# A nanobody at the surface of a HicB antitoxin

The target was a HicB family antitoxin from a type II toxin-antitoxin system of Actinomycetota, possibly a single domain of the protein. Its binding site spanned several strands, their acidic loops and an adjacent helix. The binder was a 122-residue nanobody. All structures and binding outcomes described here were computed, not measured.

Target sequence: MKDYLVIYEQAEDGGWGAHSPDVEGVYALGRTREEVEARMVEALSAHLDHLRERGEPVPEPHTEAGRVAA

Starting binder: EVQVVESGGGLVQPGGSLRLSCAASGFTSSFSSIFVGWYRQAPGNQHERVAIIGVGGSTNYPDSVKGRFTISRDNAKNTGYLQMNSLKSEDTAVYYCATISGGVIVEENAYWGQGTQVTVSS

Predicted starting complex, target first:
């Protein structure tokens, strides 16, 4: 079981976007953080399943996030 | 009706610079709430992603253009940009702007413009 980093960003109008630095072509949008999280989980799973069904390489997770107090 | 129009392509010498523009309109959501991407296609090749910018301004580039290309967005003008510096002959392609406004986003789920030709030649 592989875990992929997901980046959540808030737009100027308060909406949310999500993407993964390790998985190209998967993007989710939502009006709330909860909505975009649910959509991203679904979108990432569907995309990876699509790659597997086609026999295409599944990207490996290789990105981690951290925080530094400043 | 969603419309995406690219502009700014042209003929340039190696080492030169170009700035592409992506004018978008007709979205039901705000332009600030969409992803903007730039892709390119040379003859005989599939589309290649060259830049993407997220709703909060995060950017991603493939190694082939990293350090040379910069994507940006001006949400007030509903416009995305691609600044291309240090251009090489292998950058010759038709460049497409993609606007991604929800759901799982593969090339079929984005709105694309007609493309703008960039030719890098001595």

Numbering runs sequentially along each chain and follows no antibody scheme. Each mutant was made from, and compared with, the best design so far, called the reference.

## CDR1 and CDR2 against the target's strands

The first mutant was F35Y+S58R+I105K. Binder F35 in CDR1 lay against target G17, A18, H19, Y27 and L29. S58 in CDR2 hydrogen-bonded to target E9, and I105 in CDR3 grazed target G25. This mutant was predicted to bind less well than the reference. It could not be placed reliably, so its contacts were unknown. Burying a new hydroxyl at position 35 was one possible cost.

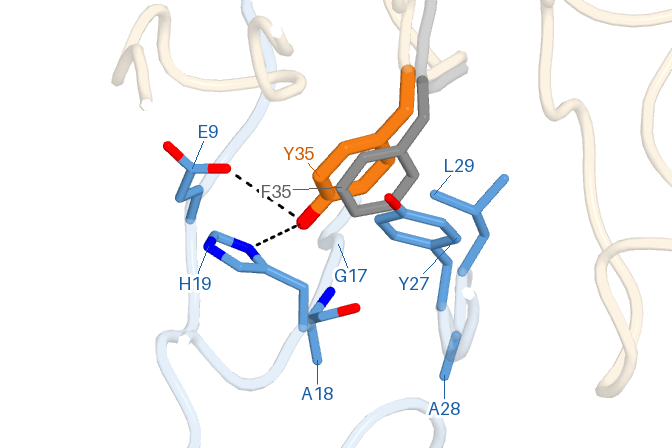
F35Y near target H19, Y27 and L29, with the old side chain gray, the new one orange and target residues blue. Throughout, dashed lines are the polar contacts of just the one model drawn; the text counts only contacts that most of the models share.

In G54F+V55I, binder G54 had only brushed target E9, while V55 had bonded to E9 through its backbone and rested on target E9, A11 and G17. For predicted binding, the pair was about neutral, and it was not kept. F54 reached target H19 and Y27, and I55 added target W16 and L29 but lost the backbone bond. Binder S33 and F35 also lost contacts, so gains and losses probably cancelled.

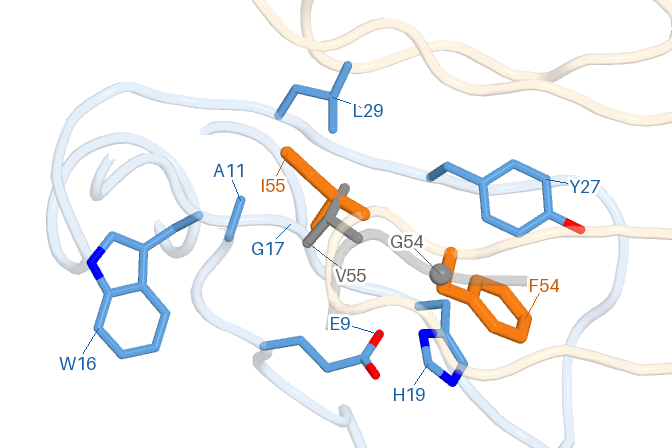
G54F+V55I with target E9, W16, H19, Y27 and L29.

S30R+S33Y replaced CDR1 serines facing target D13, which S30 skimmed and S33 hydrogen-bonded. The modelled interface became weaker, and no dependable pose emerged. The larger side chains may have crowded this loop despite arginine's complementary charge.

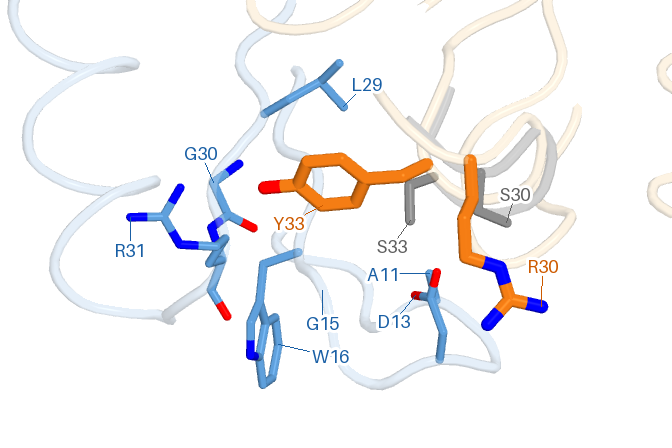
S30R+S33Y beside target D13, G15 and R31.

V55I+S58R+V106T altered binder V55 and S58, both bonded to target E9, and V106, which lightly touched target G25. Engagement was predicted to be impaired. The binder's position was uncertain, but a long arginine may have been unable to reproduce serine's close bonding to E9.

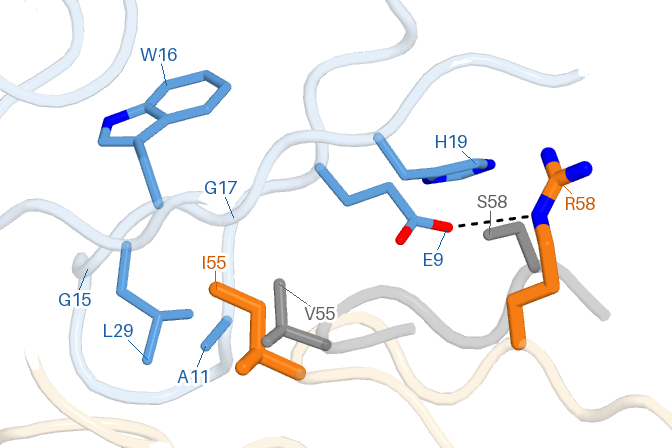
V55I and S58R around target E9, A11 and H19.

## Target E9 and the CDR3 loop

G56D+G102N removed two binder glycines. G56 had made a backbone hydrogen bond to target E9, and G102 had just reached target L29. The prediction classed this mutant as affinity-reducing and gave no trustworthy geometry. An aspartate beside E9 could have been repelled, and either glycine might have allowed a necessary turn.

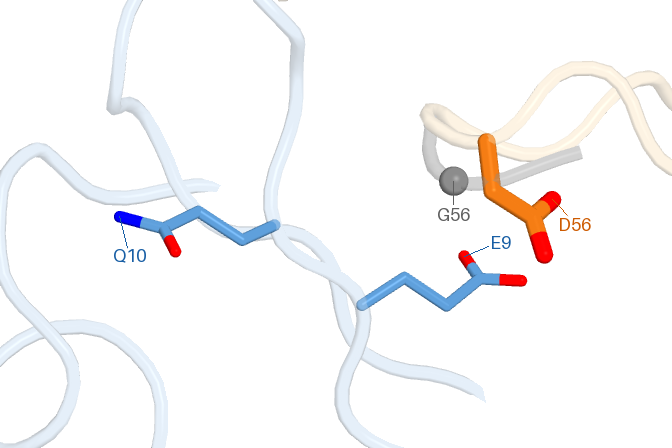
G56D next to target E9 and Q10.

V55L+S58R changed the binder valine lying on target A11 and G17, along with the serine that also bonded to E9. The computed outcome was a loss of binding, without a settled pose. Every mutant containing S58R had fared worse, which cast suspicion on arginine, although it was never tested alone.

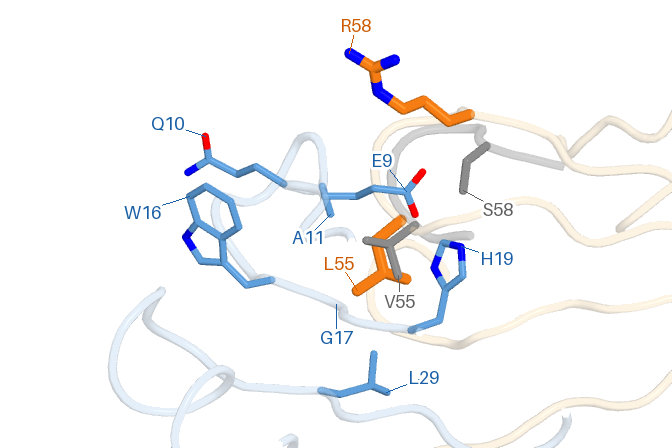
V55L+S58R near target E9, A11 and G17.

In S32R+G54N+G103H, binder S32 had hydrogen-bonded to target D13. G54 had marginal contact with target E9, as did G103 with target Y27 and A28. The mutant was predicted to underperform the reference. No reliable contacts were available to explain this, though all three replacements added bulk near the target.

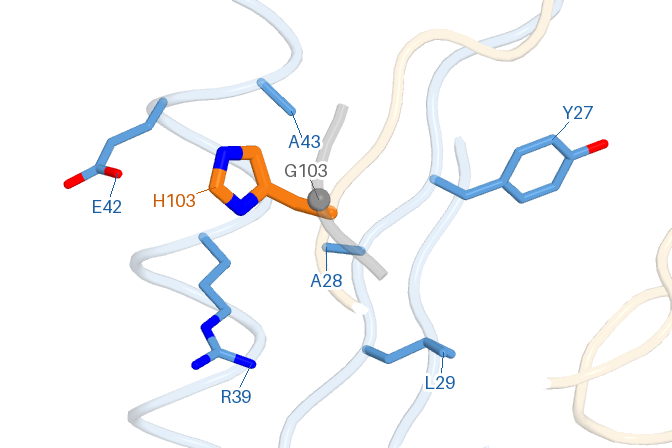
G103H among target Y27, A28, L29 and R39.

G54S+S101D+E107D replaced binder G54 and S101, which grazed target E9 and L29 respectively, and E107, which had no lasting contact. For predicted binding, the combination was highly beneficial, and it became the reference.

S54 hydrogen-bonded to target E9, D107 paired backbone to backbone with target G25, and D101 had no steady partner. As the pose shifted, binder G103 gained a backbone bond with target L29, V104 met target A28, and T28 bonded to target R31. The binder gave up S32's bond to D13, F35's contact with G17 and S58's backbone bond to E9. A small donor for E9 and closer CDR3 backbone pairing plausibly outweighed these losses, but no single replacement could be credited.

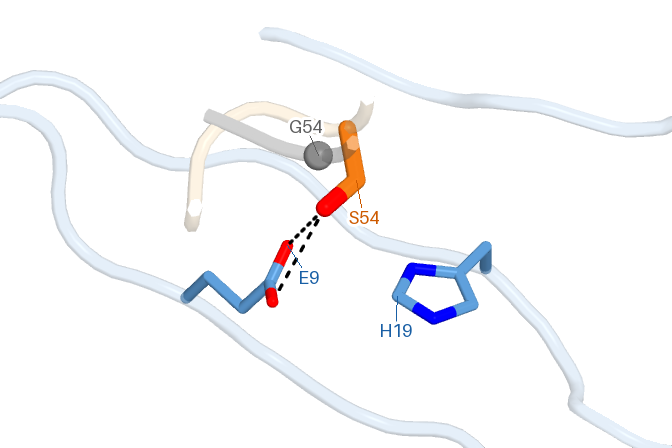
G54S with target E9 and H19.

## Along target E24 to V26

N60D+V106T changed binder N60, which hydrogen-bonded to target E24 in the new reference, and V106, which leaned on target V26. The predicted interface became far weaker, with no reliable placement. Repulsion between D60 and E24 was a reasonable suspect.

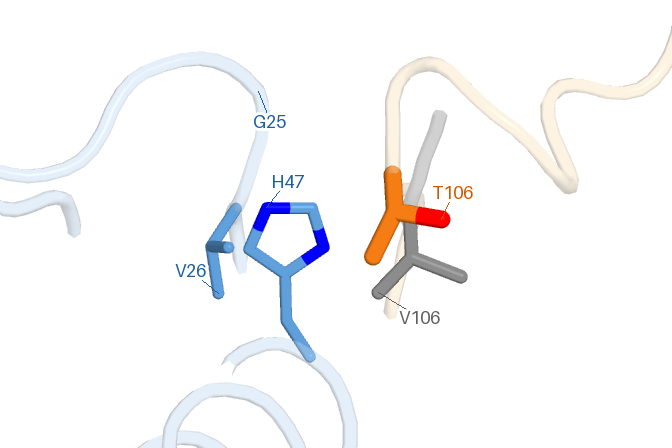
V106T near target G25, V26 and H47.

V106T+A110G changed the same valine on target V26, together with binder A110, which had no persistent target contact. Engagement was predicted to be greatly enhanced, and both replacements were carried forward.

T106, similar in shape to valine, stayed on V26. Binder V36 took over from F35 against target Y27 and L29, and V55 regained its backbone bond to target E9. Because the contacts changed away from the replaced residues, an indirect adjustment of the loops seemed likely. Threonine's acceptance here also pointed toward N60D as the previous mutant's liability.

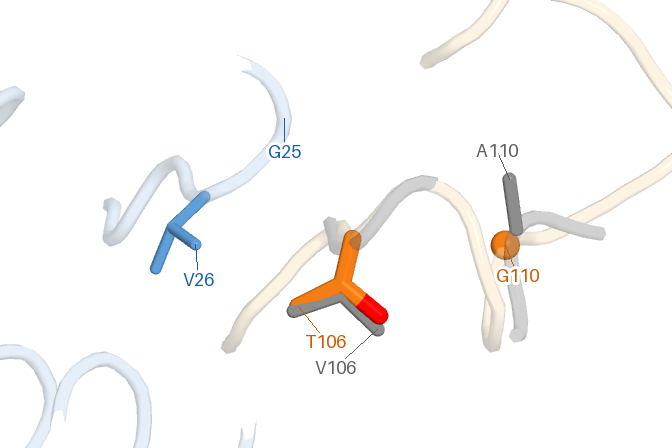
V106T+A110G with target G25 and V26.

## The CDR2 turn and the CDR3 backbone

In S32Y+G56M, binder S32 had skimmed target A11, and the G56 backbone had bonded to target E9. The prediction classed the mutant as strongly affinity-reducing. M56 kept the bond and lay against E9, Y32 brushed target D13, and binder V55 left target G17. These modest changes did not explain so large a drop.

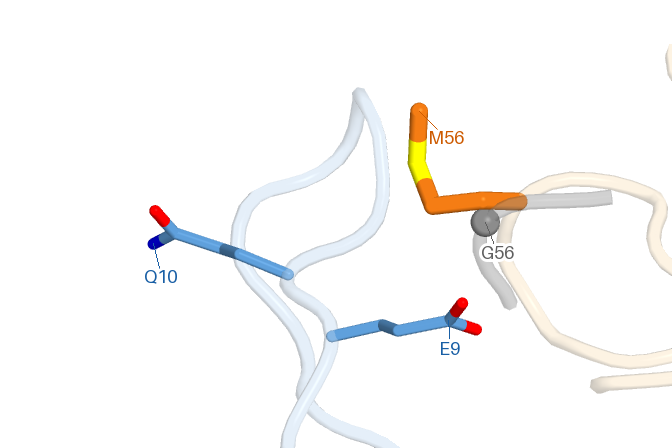
G56M beside target E9 and Q10.

I34V+S58L+G103P replaced binder I34 and S58, in faint contact with target L29 and E9 respectively, and G103, whose backbone paired with L29. The outcome was a large predicted loss of binding, and the pose was unresolved. Proline lacks an amide hydrogen and restricts the backbone, so it may have disrupted that pairing.

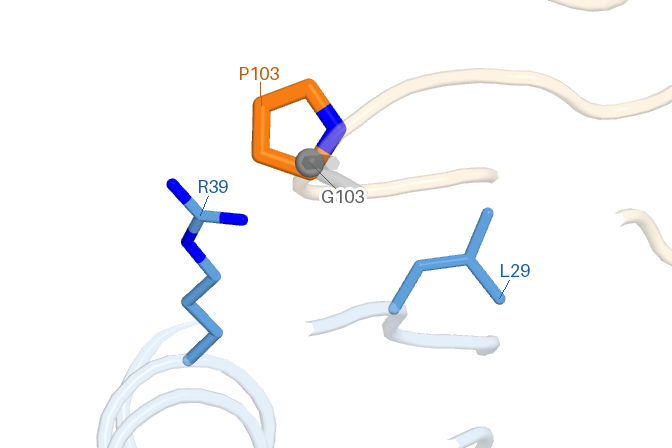
G103P near target L29 and R39.

S54Y+D107M changed the binder serine bonded to target E9 and the aspartate paired with target G25. This mutant was predicted to fall far short of the reference. Y54 lay on target H19 and Y27, while M107 kept the backbone bond and added Y27. Binder S58 picked up a bond to E9 and I100 met Y27, but S30, S33 and V36 lost packing against target D13, G15 and L29 respectively. The new contacts apparently could not repay these losses and that of the S54 bond.

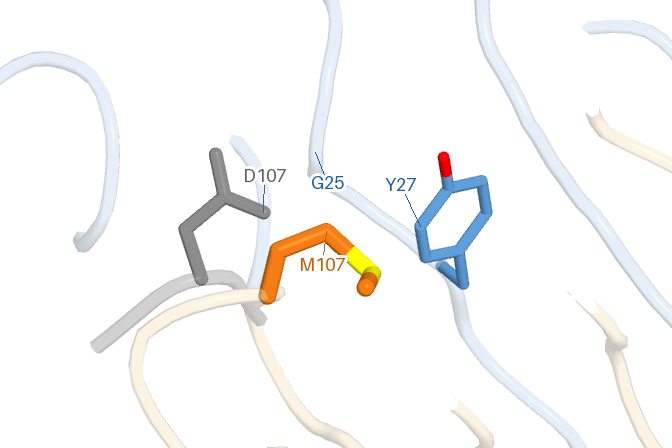
D107M with target G25 and Y27.

In S54F+G57R+I105L, binder S54 had bonded to target E9, G57 had no stable partner, and I105 had paired backbones with target Y27. For predicted binding, the set was severely detrimental. F54 met target H19 and Y27, R57 formed a salt bridge with target E12, and hydrogen bonds appeared elsewhere. However, L105 lost the backbone pairing, and binder V36 left Y27 and L29. Those central contacts, with the S54 bond, probably mattered more than an added charge pair.

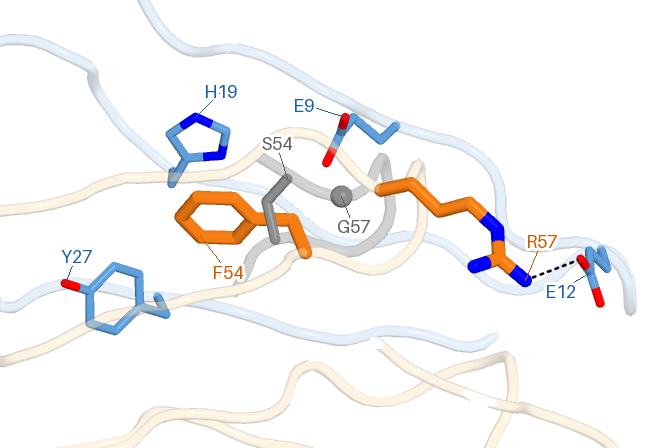
S54F and G57R among target E9, E12, H19 and Y27.

S32L+S54F+T106Q altered binder residues that had, respectively, grazed target A11, bonded to E9 and rested on V26. The modelled interface became much weaker. In a shifted pose, L32 engaged target D13, F54 again found target H19 and Y27, and Q106 traded target V26 for A43. An aromatic residue at position 54 had been tolerated in a mutant where it replaced glycine. Replacing serine may have cost more because there was now an E9 bond to lose.

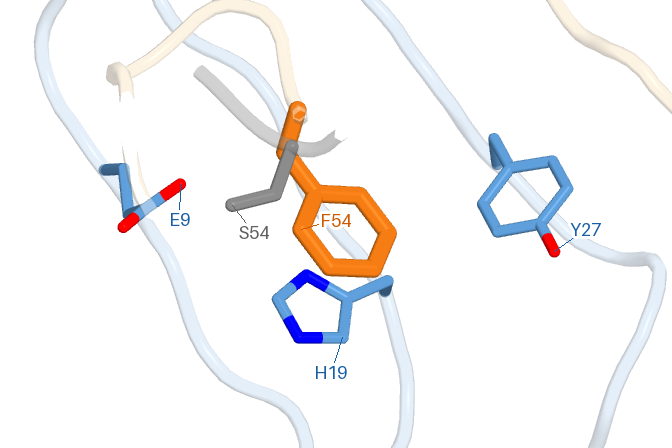
S54F near target E9, H19 and Y27.

## The patch at target A11 and the helix

V55I+N60D+V104T changed binder V55, nestled against target E9, Q10, A11 and G17, and N60, by now only brushing target E24. It also changed V104, which sat against target A28, R39 and A43. Engagement was predicted to be badly impaired, and no credible pose was found. An acid near E24 or a buried hydroxyl at position 104 could have contributed.

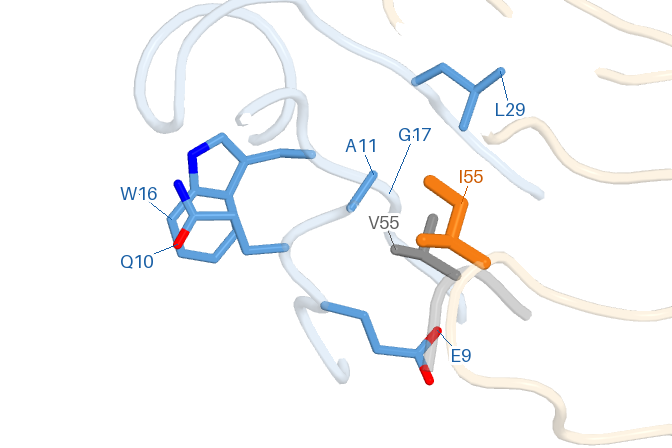
V55I with target E9, Q10, A11 and G17.

V55N+E108Q replaced the same valine on the A11 patch, plus binder E108, which hydrogen-bonded to target H47 and lay against H47 and H50. The mutant was classed as sharply affinity-reducing in the prediction, with its contacts undetermined. Asparagine may have suited the valine's niche poorly, and glutamine may have held the histidines less well than glutamate did.

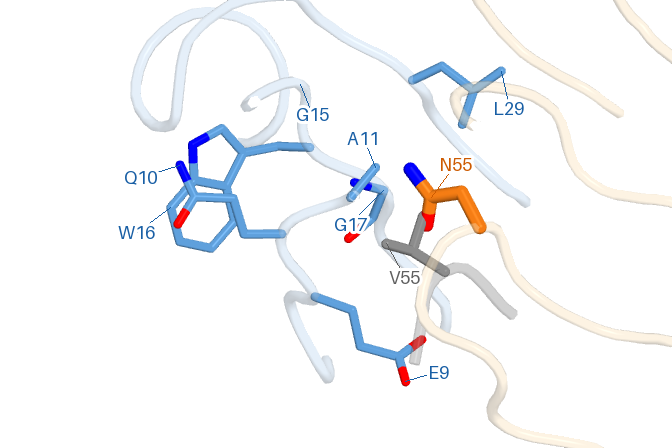
V55N beside target E9, A11, W16 and G17.

In S32M+G56N+G103F, binder S32 had lightly touched target A11, while G56 and G103 had made backbone bonds to target E9 and L29 respectively. The computed outcome was a large loss of binding, with no dependable placement. Both glycines may have occupied spaces or backbone shapes unsuited to larger residues.

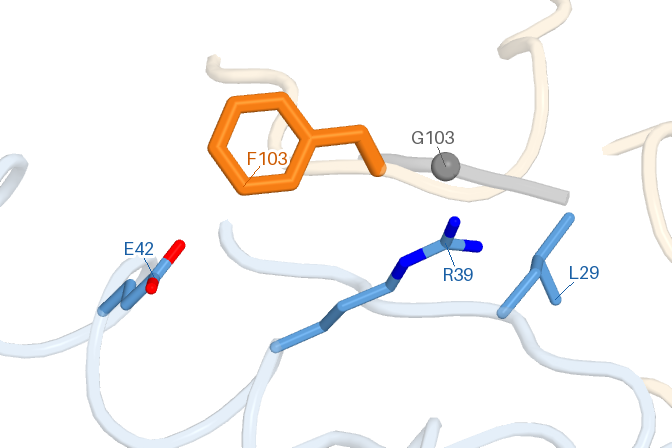
G103F near target L29, R39 and E42.

## The whole interface

The best design overall carried G54S+S101D+V106T+E107D+A110G. It was predicted to bind far better than the starting nanobody, and its interface was modelled with confidence.

Final binder: EVQVVESGGGLVQPGGSLRLSCAASGFTSSFSSIFVGWYRQAPGNQHERVAIISVGGSTNYPDSVKGRFTISRDNAKNTGYLQMNSLKSEDTAVYYCATIDGGVITDENGYWGQGTQVTVSS

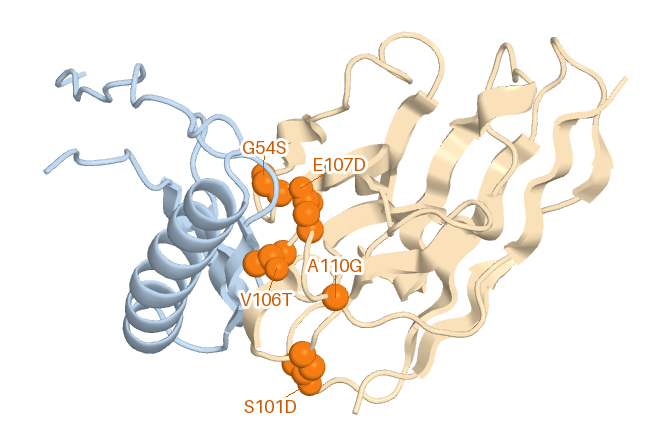
The final complex, with the target pale blue, the binder pale orange and side chains that differ from the start as orange spheres.

Because replacements always came in groups, preferences at single positions remained inferences. Above all, the predictions favored a CDR3 running along the target's backbone, with binder G103, I105 and D107 bonded to target L29, Y27 and G25. Around this pairing, they favored a nonpolar V104 against target A28, R39 and A43, a compact branched residue at 106 against target V26, and an acidic E108 at target H47 and H50.

In CDR2, they favored small residues around target E9: a serine hydroxyl at 54, valine at 55 and glycine at 56. Hydrophobic binder V36, I52 and I100 covered the patch formed by target Y27 and L29. Framework R49 supplied a positive charge for target E24, and binder S30 a hydrogen bond for target D13.

The predictions disfavored combinations that replaced binder G56 or G103, put arginine at 58 or aspartate at 60, or exchanged S54 for an aromatic ring. On this surface, they preferred close backbone pairing and compact side chains to added bulk, even when that bulk made new contacts.